# Reading a minibinder interface, mutant by mutant

The target is a DUF4251 domain-containing protein from Bacteroidota: MKKLILTSALLFFTISIYAQTQLKNFDQLMNALKAGKDVRAVIHYGKCELYSEGVKEDKSPDAIGGMKFDTYEYFDSSVFKGKIPSFVTTSQTVLINHPKYGYVFNYVKIKIRIDGSVEISARYLKQKKFSSRYKVVMDETFKGKINDGSNDGAIFFYSN

The starting design is an 81-residue minibinder: SELERRFIASAESIVRNNDEQTAAEKIRPAVIEFFRLEAAESGEKTPAEARRDADRALRAAYAATNDMQEALDVLEELYLR

In silico complex, binder last:
Amino acid sequence: MKKLILTSALLFFTISIYAQTQLKNFDQLMNALKAGKDVRAVIHYGKCELYSEGVKEDKSPDAIGGMKFDTYEYFDSSVFKGKIPSFVTTSQTVLINHPKYGYVFNYVKIKIRIDGSVEISARYLKQKKFSSRYKVVMDETFKGKINDGSNDGAIFFYSN
Amino acid sequence: SELERRFIASAESIVRNNDEQTAAEKIRPAVIEFFRLEAAESGEKTPAEARRDADRALRAAYAATNDMQEALDVLEELYLR
């Protein structure tokens, strides 16, 4: 009977290691990244402020996106002589078939600052025929905050 | 300095006269040349170290910003005052 209880306790411990955790601020995000954990973003674009060509738009699309941190770069404010706050970035490019633009590269860059603000740069890059050149056919910036479980932040971060 | 002034003038011309992709392609050699000339003037860095520092500065500027003019502003802040 004690052996069965011990075995069950070990199974519970093993199962709990794989549970997902919400990362609620910059420090938790960076600790997960530094530990080599799988980090994912869930983006509620409708809760972001949208800027198109630098002009704030009245509405942001009511859409939800996902993005993994396959790579990242951290920049401490000392790199910028204290003039730019610390931040981390990740980016990805995915080929999509857009209803209006046809096949485009969907480039997304997420910049997360130490104060919990998040900036998402999104671009559609149309490759010119028989060339390495691209035309930018969409260029938008979304501004939001880390969701901390109690605010209305647009971007949720999770780790394993 | 004269090197800094020449670099800024060249970089601004590149950004003004080209689309973003072409400007990015032309900015990298301009930044590498600026770091090389600064290293030669000071005698404190090898050409390889100067190139590595130039690439690092470019990566930081691109990471901090969303366009070439903003990236130049960051490079100016890091290396010119």
């Amino acid at each position: 009977m004690k052996k069965l209880i011990l075995t069950s306790a070990l199974l519970f411990f093993t199962i709990s290691i794989y549970a997902q955790t919400q990362l609620k601020n910059f420090d938790q995000l960076m600790n997960a990244l530094k530990a080599g954990k799988d980090v994912r973003a869930v983006i509620h674009y409708g809760k972001c402020e949208l800027y198109s060509e630098g002009v704030k738009e009245d509405k942001s699309p009511d859409a939800i996106g996902g993005m993994k941190f396959d790579t990242y770069e951290y920049f401490d404010s000392s790199v910028f002589k204290g003039k730019i706050p610390s931040f981390v970035t990740t980016s990805q490019t995915v080929l999509i078939n857009h209803p209006k633009y046809g096949y485009v590269f969907n480039y997304v860059k997420i910049k997360i600052r130490i104060d919990g603000s998040v900036e998402i740069s999104a671009r559609y890059l149309k490759q010119k025929k028989f060339s390495s050149r691209y035309k930018v056919v969409m260029d938008e910036t979304f501004k939001g905050k880390i969701n901390d479980g109690s605010n209305d932040g647009a971007i949720f971060f999770y780790s394993n | 300095s004269e090197l800094e002034r020449r670099f800024i003038a060249s970089a601004e011309s590149i950004v003004r006269n080209n689309d973003e992709q072409t400007a990015a392609e032309k900015i990298r050699p301009a930044v590498i040349e600026f770091f090389r000339l600064e290293a030669a003037e000071s005698g404190e860095k090898t050409p390889a170290e100067a190139r590595r520092d130039a690439d690092r500065a470019l990566r930081a500027a691109y990471a901090a910003t969303n366009d070439m003019q903003e990236a130049l502003d960051v490079l100016e802040e890091l290396y010119l005052r």

The site on the target has a hydrophobic patch, where V79 and F80 from a helix join F75 and F87 from strands and I84 from a loop. The site also carries many basic residues, including K81, K83, K109, K111, R113, R123 and R133, and a few acidic ones, such as D76 and E119.

Every structure and binding outcome here is a computed prediction, not a measurement. Each mutant is compared with the working design, meaning the best so far. At first that is the starting design, which cannot be placed on the target with confidence.

## 1. A57F

Judge the A57F mutant: does binding to the target drop? No, predicted binding climbs sharply. The binder now takes a defined position, with F57 in its third helix resting against target F80. A phenyl ring can cover hydrophobic surface that alanine's methyl group cannot reach, which probably gives the helix an anchor. We keep A57F.

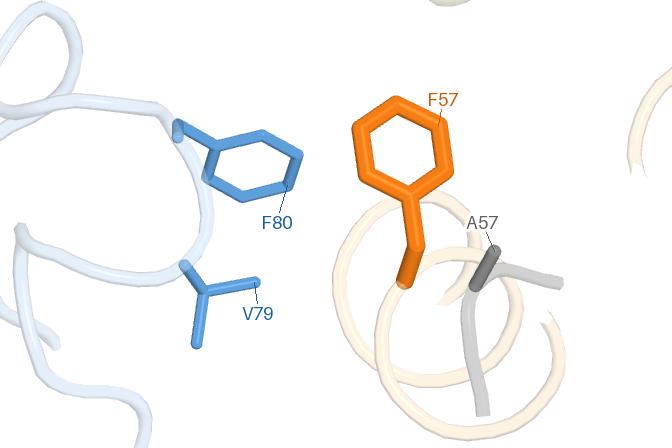
A57F is shown beside target V79 and F80, with the old side chain gray, the new one orange and the target's residues blue. Dashes in these pictures mark polar contacts in a single prediction; only those that persist from model to model count as bonds in the text.

## 2. A64E

Compared with the working design, does the A64E mutant bind better? Yes, predicted binding improves. Binder A64, in helix 3, already touches target F80 and F87 and hydrogen-bonds through its backbone to target K111. Glutamate preserves all this, reaches target I84 and forms salt bridges with target K111 and R113. It seems to suit the border of the patch, offering carbon atoms to the hydrophobic side and a carboxylate to the basic side. A64E is carried forward.

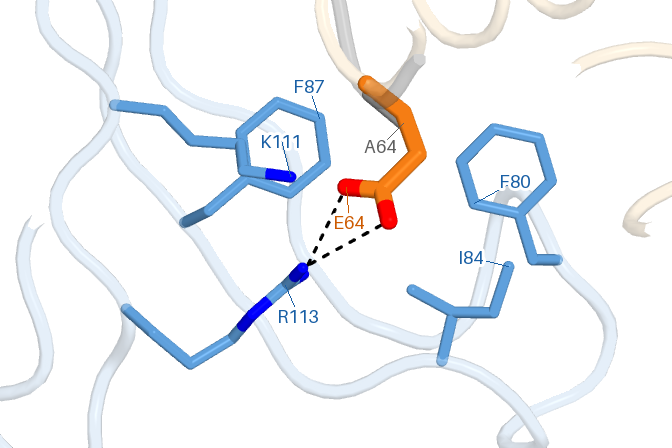
A64E is shown with target F80, I84, F87, K111 and R113.

## 3. T65K

What does T65K do to complex formation? Complex formation is predicted to be strongly disfavored. This binder loop position keeps its backbone hydrogen bond to target K109. Elsewhere, binder E64 settles against target K111, but binder A63 leaves target T89 and binder E77 loses its backbone bond to target K83. The direct contact does not explain the fall, although added positive charge near the target's lysines is a plausible cause. Threonine stays.

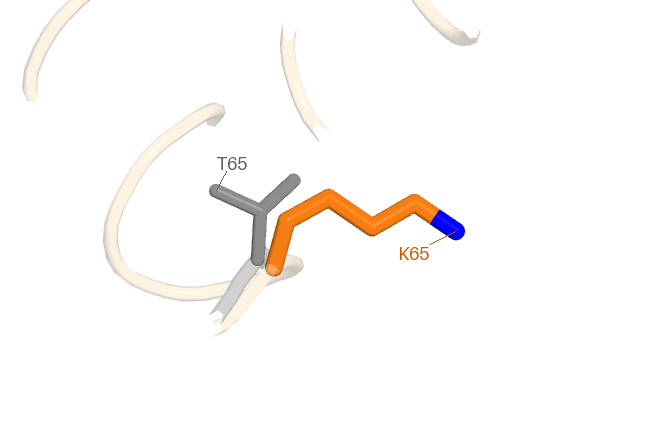
T65K is shown with no target residue near enough to draw.

## 4. R56Y

Does R56Y reduce binding to the target? No, it is predicted to increase it. In helix 3, binder R56 forms a salt bridge with target D76 and leans on target V79. Tyrosine gives up the bridge and lies against both V79 and F75 of the target, while binder L78 gains a backbone hydrogen bond to target K81. Covering more of the hydrophobic patch appears to be worth more than the ion pair.

The binder's A63 and E77 contacts that vanish with T65K vanish here too, so their loss alone says little about an outcome. R56Y joins the working design.

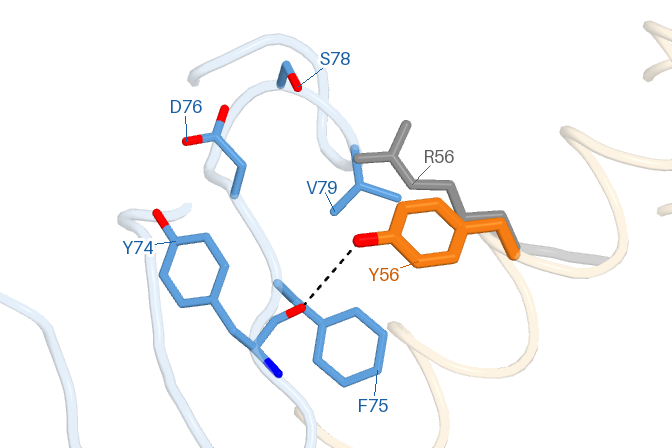
R56Y is shown among target Y74, F75, D76, S78 and V79.

## 5. Y62A

So if we introduce Y62A, does binding go down? Yes, predicted binding drops. Either residue at this helix 3 position makes a backbone hydrogen bond to target K109, but the neighboring binder loop changes partners. Its T65 loses a bond to target K109, and its N66 trades target E119 and R123 for Y107. New salt bridges, from binder E4 to target K81 and binder E20 to target R123, evidently do not compensate. Alanine may disturb the loop indirectly, and we leave it behind.

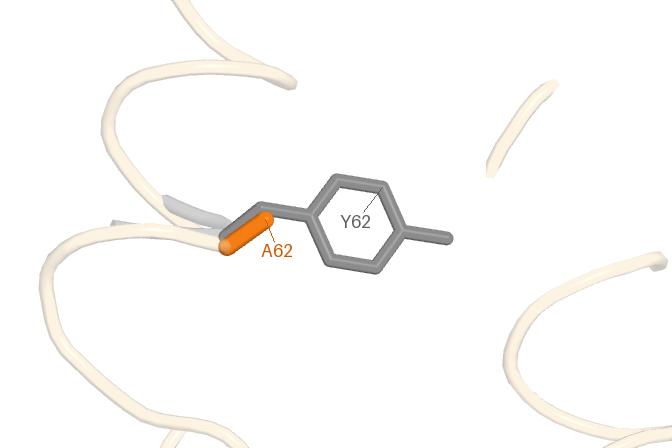
Y62A is shown without target residues, as none lies close enough.

## 6. Y56W and L78W

Can you tell whether Y56W with L78W improves or worsens binding? The pair greatly worsens predicted binding. Beforehand, binder Y56 covers target F75 and V79, and binder L78, in helix 4, sits against target F80 and K83. With both tryptophans, the binder no longer has a reliable placement. The larger rings may not fit, but we cannot say which is responsible. Neither is kept.

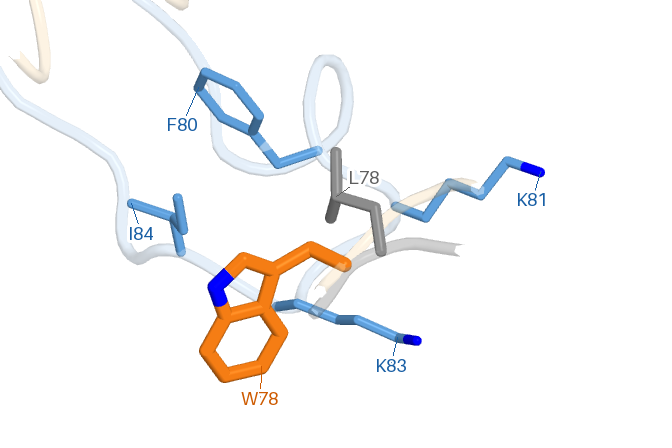
L78W is shown with target F80, K81, K83 and I84.

## 7. L78V

Judge the L78V mutant: does binding drop? Yes, it is predicted to drop steeply. Valine still touches target F80, but its side chain shifts from target K83 to K81, and the backbone bond to K81 disappears. Binder A61 and E64 also lose touch with target F80. In this sequence, the shorter, branched side chain may change how helices 3 and 4 sit around that ring. The working design is unchanged.

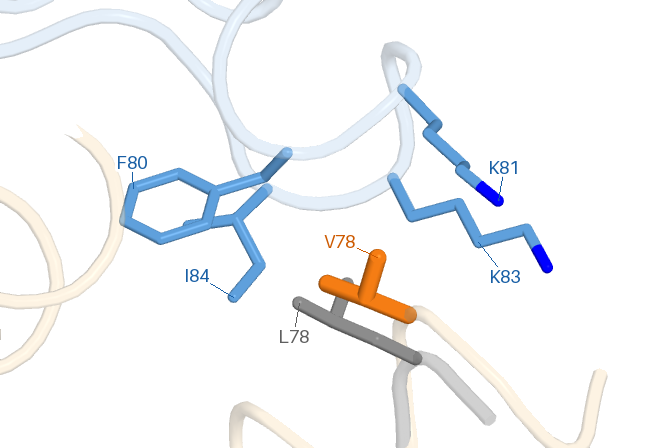
L78V is shown beside target F80, K81, K83 and I84.

## 8. Q21E, N66D and E77Q

Against the working design, do Q21E, N66D and E77Q together improve binding? No, predicted binding declines sharply. In helix 2, binder Q21 lies against target R133 and Y134, whereas glutamate lets go of Y134 and forms salt bridges with target K128 and R133. In the binder loop, D66 pairs with target K109 and bonds to Y107, but lacks asparagine's hydrogen bonds to target E119 and S121. Binder position 77 only grazes target K83 either way.

Binder D19 and T22 also lose their hold on target R133. The new ion pairs may cost more in existing contacts than they return, though no single mutation can be blamed. All three are set aside.

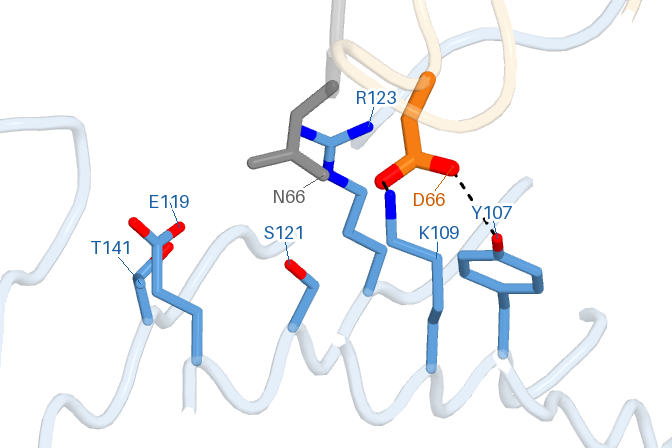
N66D is shown with target Y107, K109, E119, S121, R123 and T141.

## 9. Q21E, E64A and L78V

What do Q21E, E64A and L78V together do to complex formation? It is predicted to be disfavored. Binder E21 again bridges to target R133 and leaves Y134, binder A64 forfeits the salt bridges to target K111 and R113, and binder V78 lacks leucine's backbone bonds to target K81 and K83. Binder E4 gains a bridge to target K81, while binder E70 comes near the like-charged target E119.

The setback is milder than with L78V alone, which the contacts do not clearly explain and which suggests that these effects do not simply add. We keep the working design.

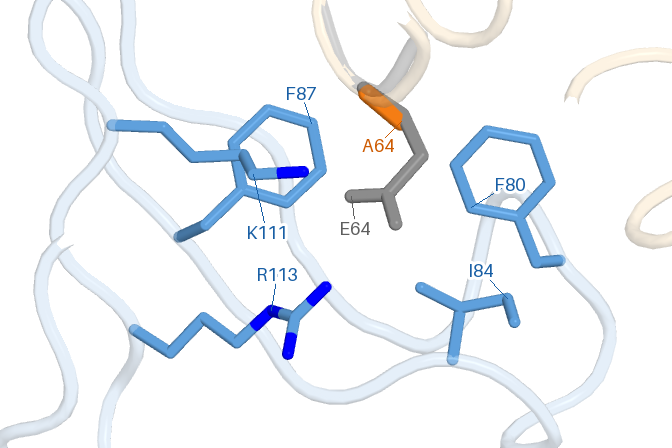
E64A is shown among target F80, I84, F87, K111 and R113.

## 10. E4Q, F57I and N66Q

Does combining E4Q, F57I and N66Q reduce binding? Yes, the predicted reduction is large. In helix 1, binder position 4 loses its faint contact with target K81. Binder I57 meets target V79 instead of F80, and along helix 3, R59, A60 and A61 lose target F75, V79 and F80, respectively. The longer binder Q66 bonds to target Y107 and K109 but misses E119 and S121. Both the hydrophobic and polar contacts are disturbed, so either could account for the result. None of these mutations is kept.

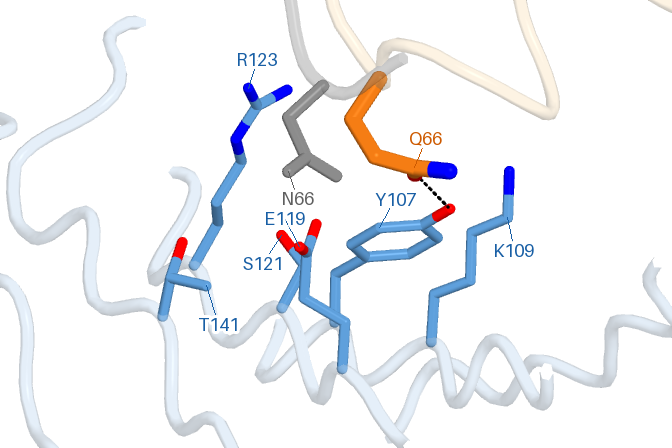
N66Q is shown near target Y107, K109, E119, S121, R123 and T141.

## 11. R81G

So if we introduce R81G, does binding go down? No, it is predicted to hold steady. The binder's last residue only brushes target K83, whether arginine or glycine. Target K81 gains a salt bridge with binder E4 and loses its bond to the backbone of binder L78. The terminal side chain seems to contribute little, and the working design stays as it is.

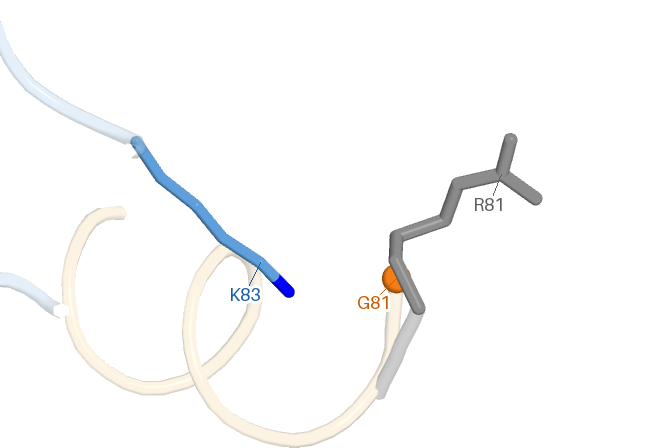
R81G is shown beside target K83.

## 12. Y62F and L78V

Can you tell whether Y62F with L78V improves or worsens binding? The pair improves predicted binding. Binder F62 lacks tyrosine's hydroxyl but retains the backbone bond to target K109. Binder V78 rests against target F80 and K81, without leucine's backbone bonds, and binder E4 gains a salt bridge to target K81.

Only Y62F separates this mutant from L78V alone, so removing the hydroxyl helps when valine is present. The contacts at binder position 62 do not show why, although a change in the binder's internal packing is possible. Both mutations are carried forward.

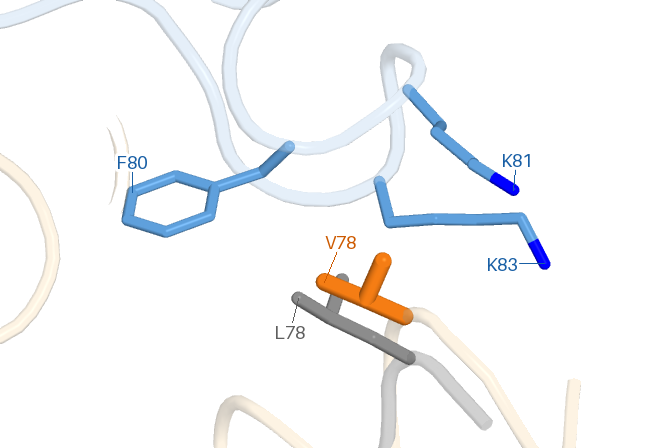
L78V is shown with target F80, K81 and K83.

## 13. A61L, E77L and R81G

Judge the mutant with A61L, E77L and R81G: does binding drop? No, predicted binding climbs. In helix 3, binder L61 offers target F80 a larger hydrophobic side chain than alanine does. In helix 4, where binder E77 hardly reaches target K83, leucine lies against target K83 and I84 and makes a backbone bond to K83. Binder G81 remains at the fringe.

Since R81G alone is neutral in an earlier design, the leucines are the likelier contributors, but we cannot divide the credit. All three mutations enter the working design.

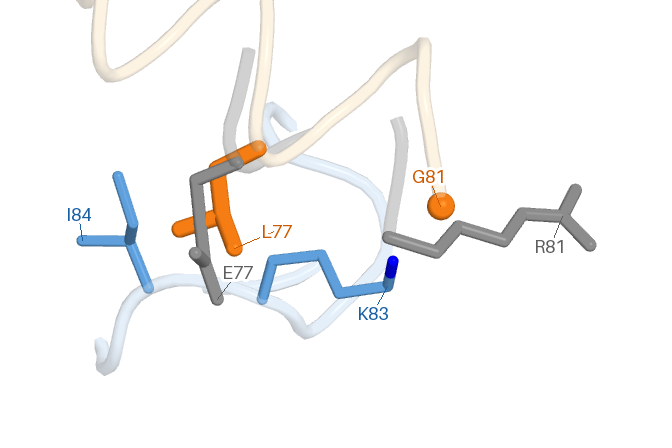
E77L and R81G are shown with target K83 and I84.

## 14. N66D

Compared with the working design, does N66D alone improve binding? No, predicted binding is on a par. Binder N66 hydrogen-bonds to target K109, E119 and S121. Aspartate keeps the bond to S121 and forms salt bridges with target K109 and R123, but puts a negative charge beside target E119. Attraction and repulsion may roughly cancel. Asparagine stays.

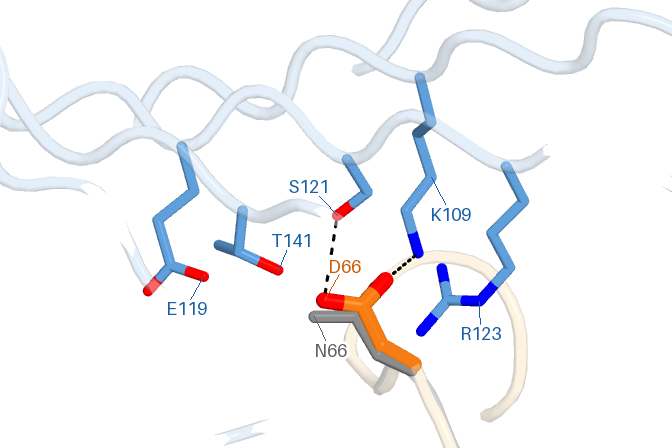
N66D is shown among target K109, E119, S121, R123 and T141.

## 15. E25D

What does E25D do to complex formation? It is predicted to leave it essentially unaffected. Binder E25, in helix 2, forms a salt bridge with target R133, while the shorter aspartate makes no lasting contact. That bridge appears dispensable, perhaps because other binder residues also engage target R133. Glutamate is retained.

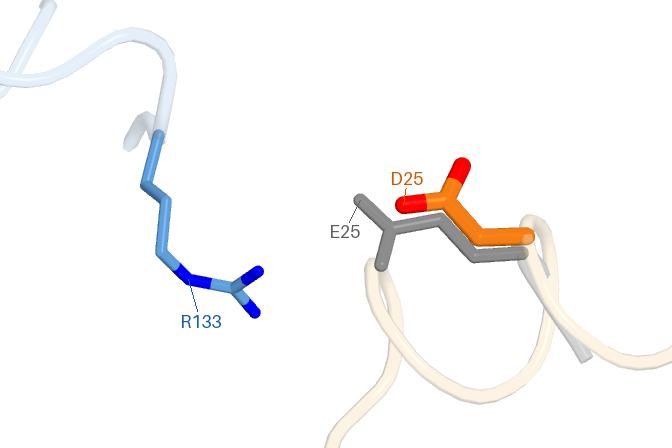
E25D is shown beside target R133.

## 16. F62N

Does F62N reduce binding to the target? No, predicted binding holds. The hydrogen bond to target K109 comes from the binder's backbone, and asparagine preserves it. A ring therefore seems unnecessary here in this design, despite the earlier loss with alanine. The working design keeps F62.

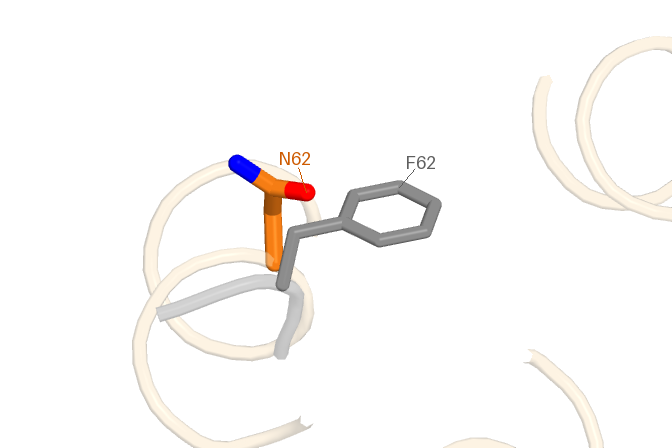
F62N is shown with no target residue close enough to include.

## 17. L77R

So if we introduce L77R, does binding go down? No, it is expected to hold steady. Arginine gives up leucine's packing against target K83 and I84 and hydrogen-bonds to the backbone of K83. One kind of contact may stand in for the other, suggesting that this binder position need not be hydrophobic. Leucine remains.

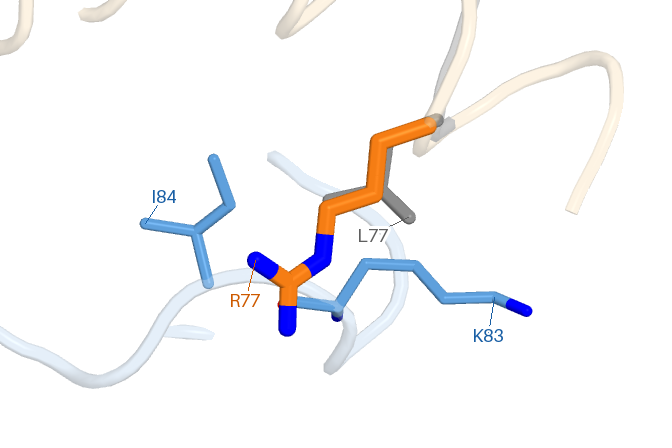
L77R is shown with target K83 and I84.

## What does this target want from a binder?

The best design overall is mutant 13, which carries R56Y, A57F, A61L, Y62F, A64E, E77L, L78V and R81G. It is predicted to bind far better than the start, with a confidently modeled interface.

Its sequence is: SELERRFIASAESIVRNNDEQTAAEKIRPAVIEFFRLEAAESGEKTPAEARRDADYFLRALFAETNDMQEALDVLELVYLG

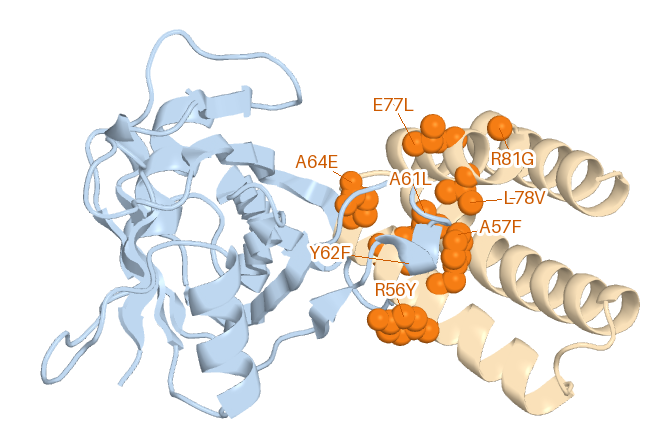
The final complex is shown with the target pale blue, the binder pale orange and the side chains that differ from the start as orange spheres.

The predictions favor a binder whose third helix covers target F75, V79, F80 and F87. The clearest preferences are phenylalanine at binder position 57, tyrosine at 56 and glutamate at 64, where it reaches target K111 and R113. Leucines at binder positions 61 and 77 extend the hydrophobic contact, although they are favored only as part of a group, and arginine does about as well at 77. Binder position 78 suits an aliphatic side chain against target F80, with valine favored only alongside Y62F.

Beyond the patch, the predictions favor keeping the binder's backbone bonded to target K109, with threonine at 65 and a short polar residue, asparagine or aspartate, at 66. Binder D19, Q21 and T22 gather around target R133, though none is tested alone. The binder tolerates aspartate at 25, asparagine at 62 and glycine at 81.

The predictions argue against lysine at binder position 65, alanine at 62, paired tryptophans at 56 and 78, and changes that cost helix 3 its contact with target F80. An extra salt bridge is no guarantee of better predicted binding, so weigh each one against the contacts it displaces.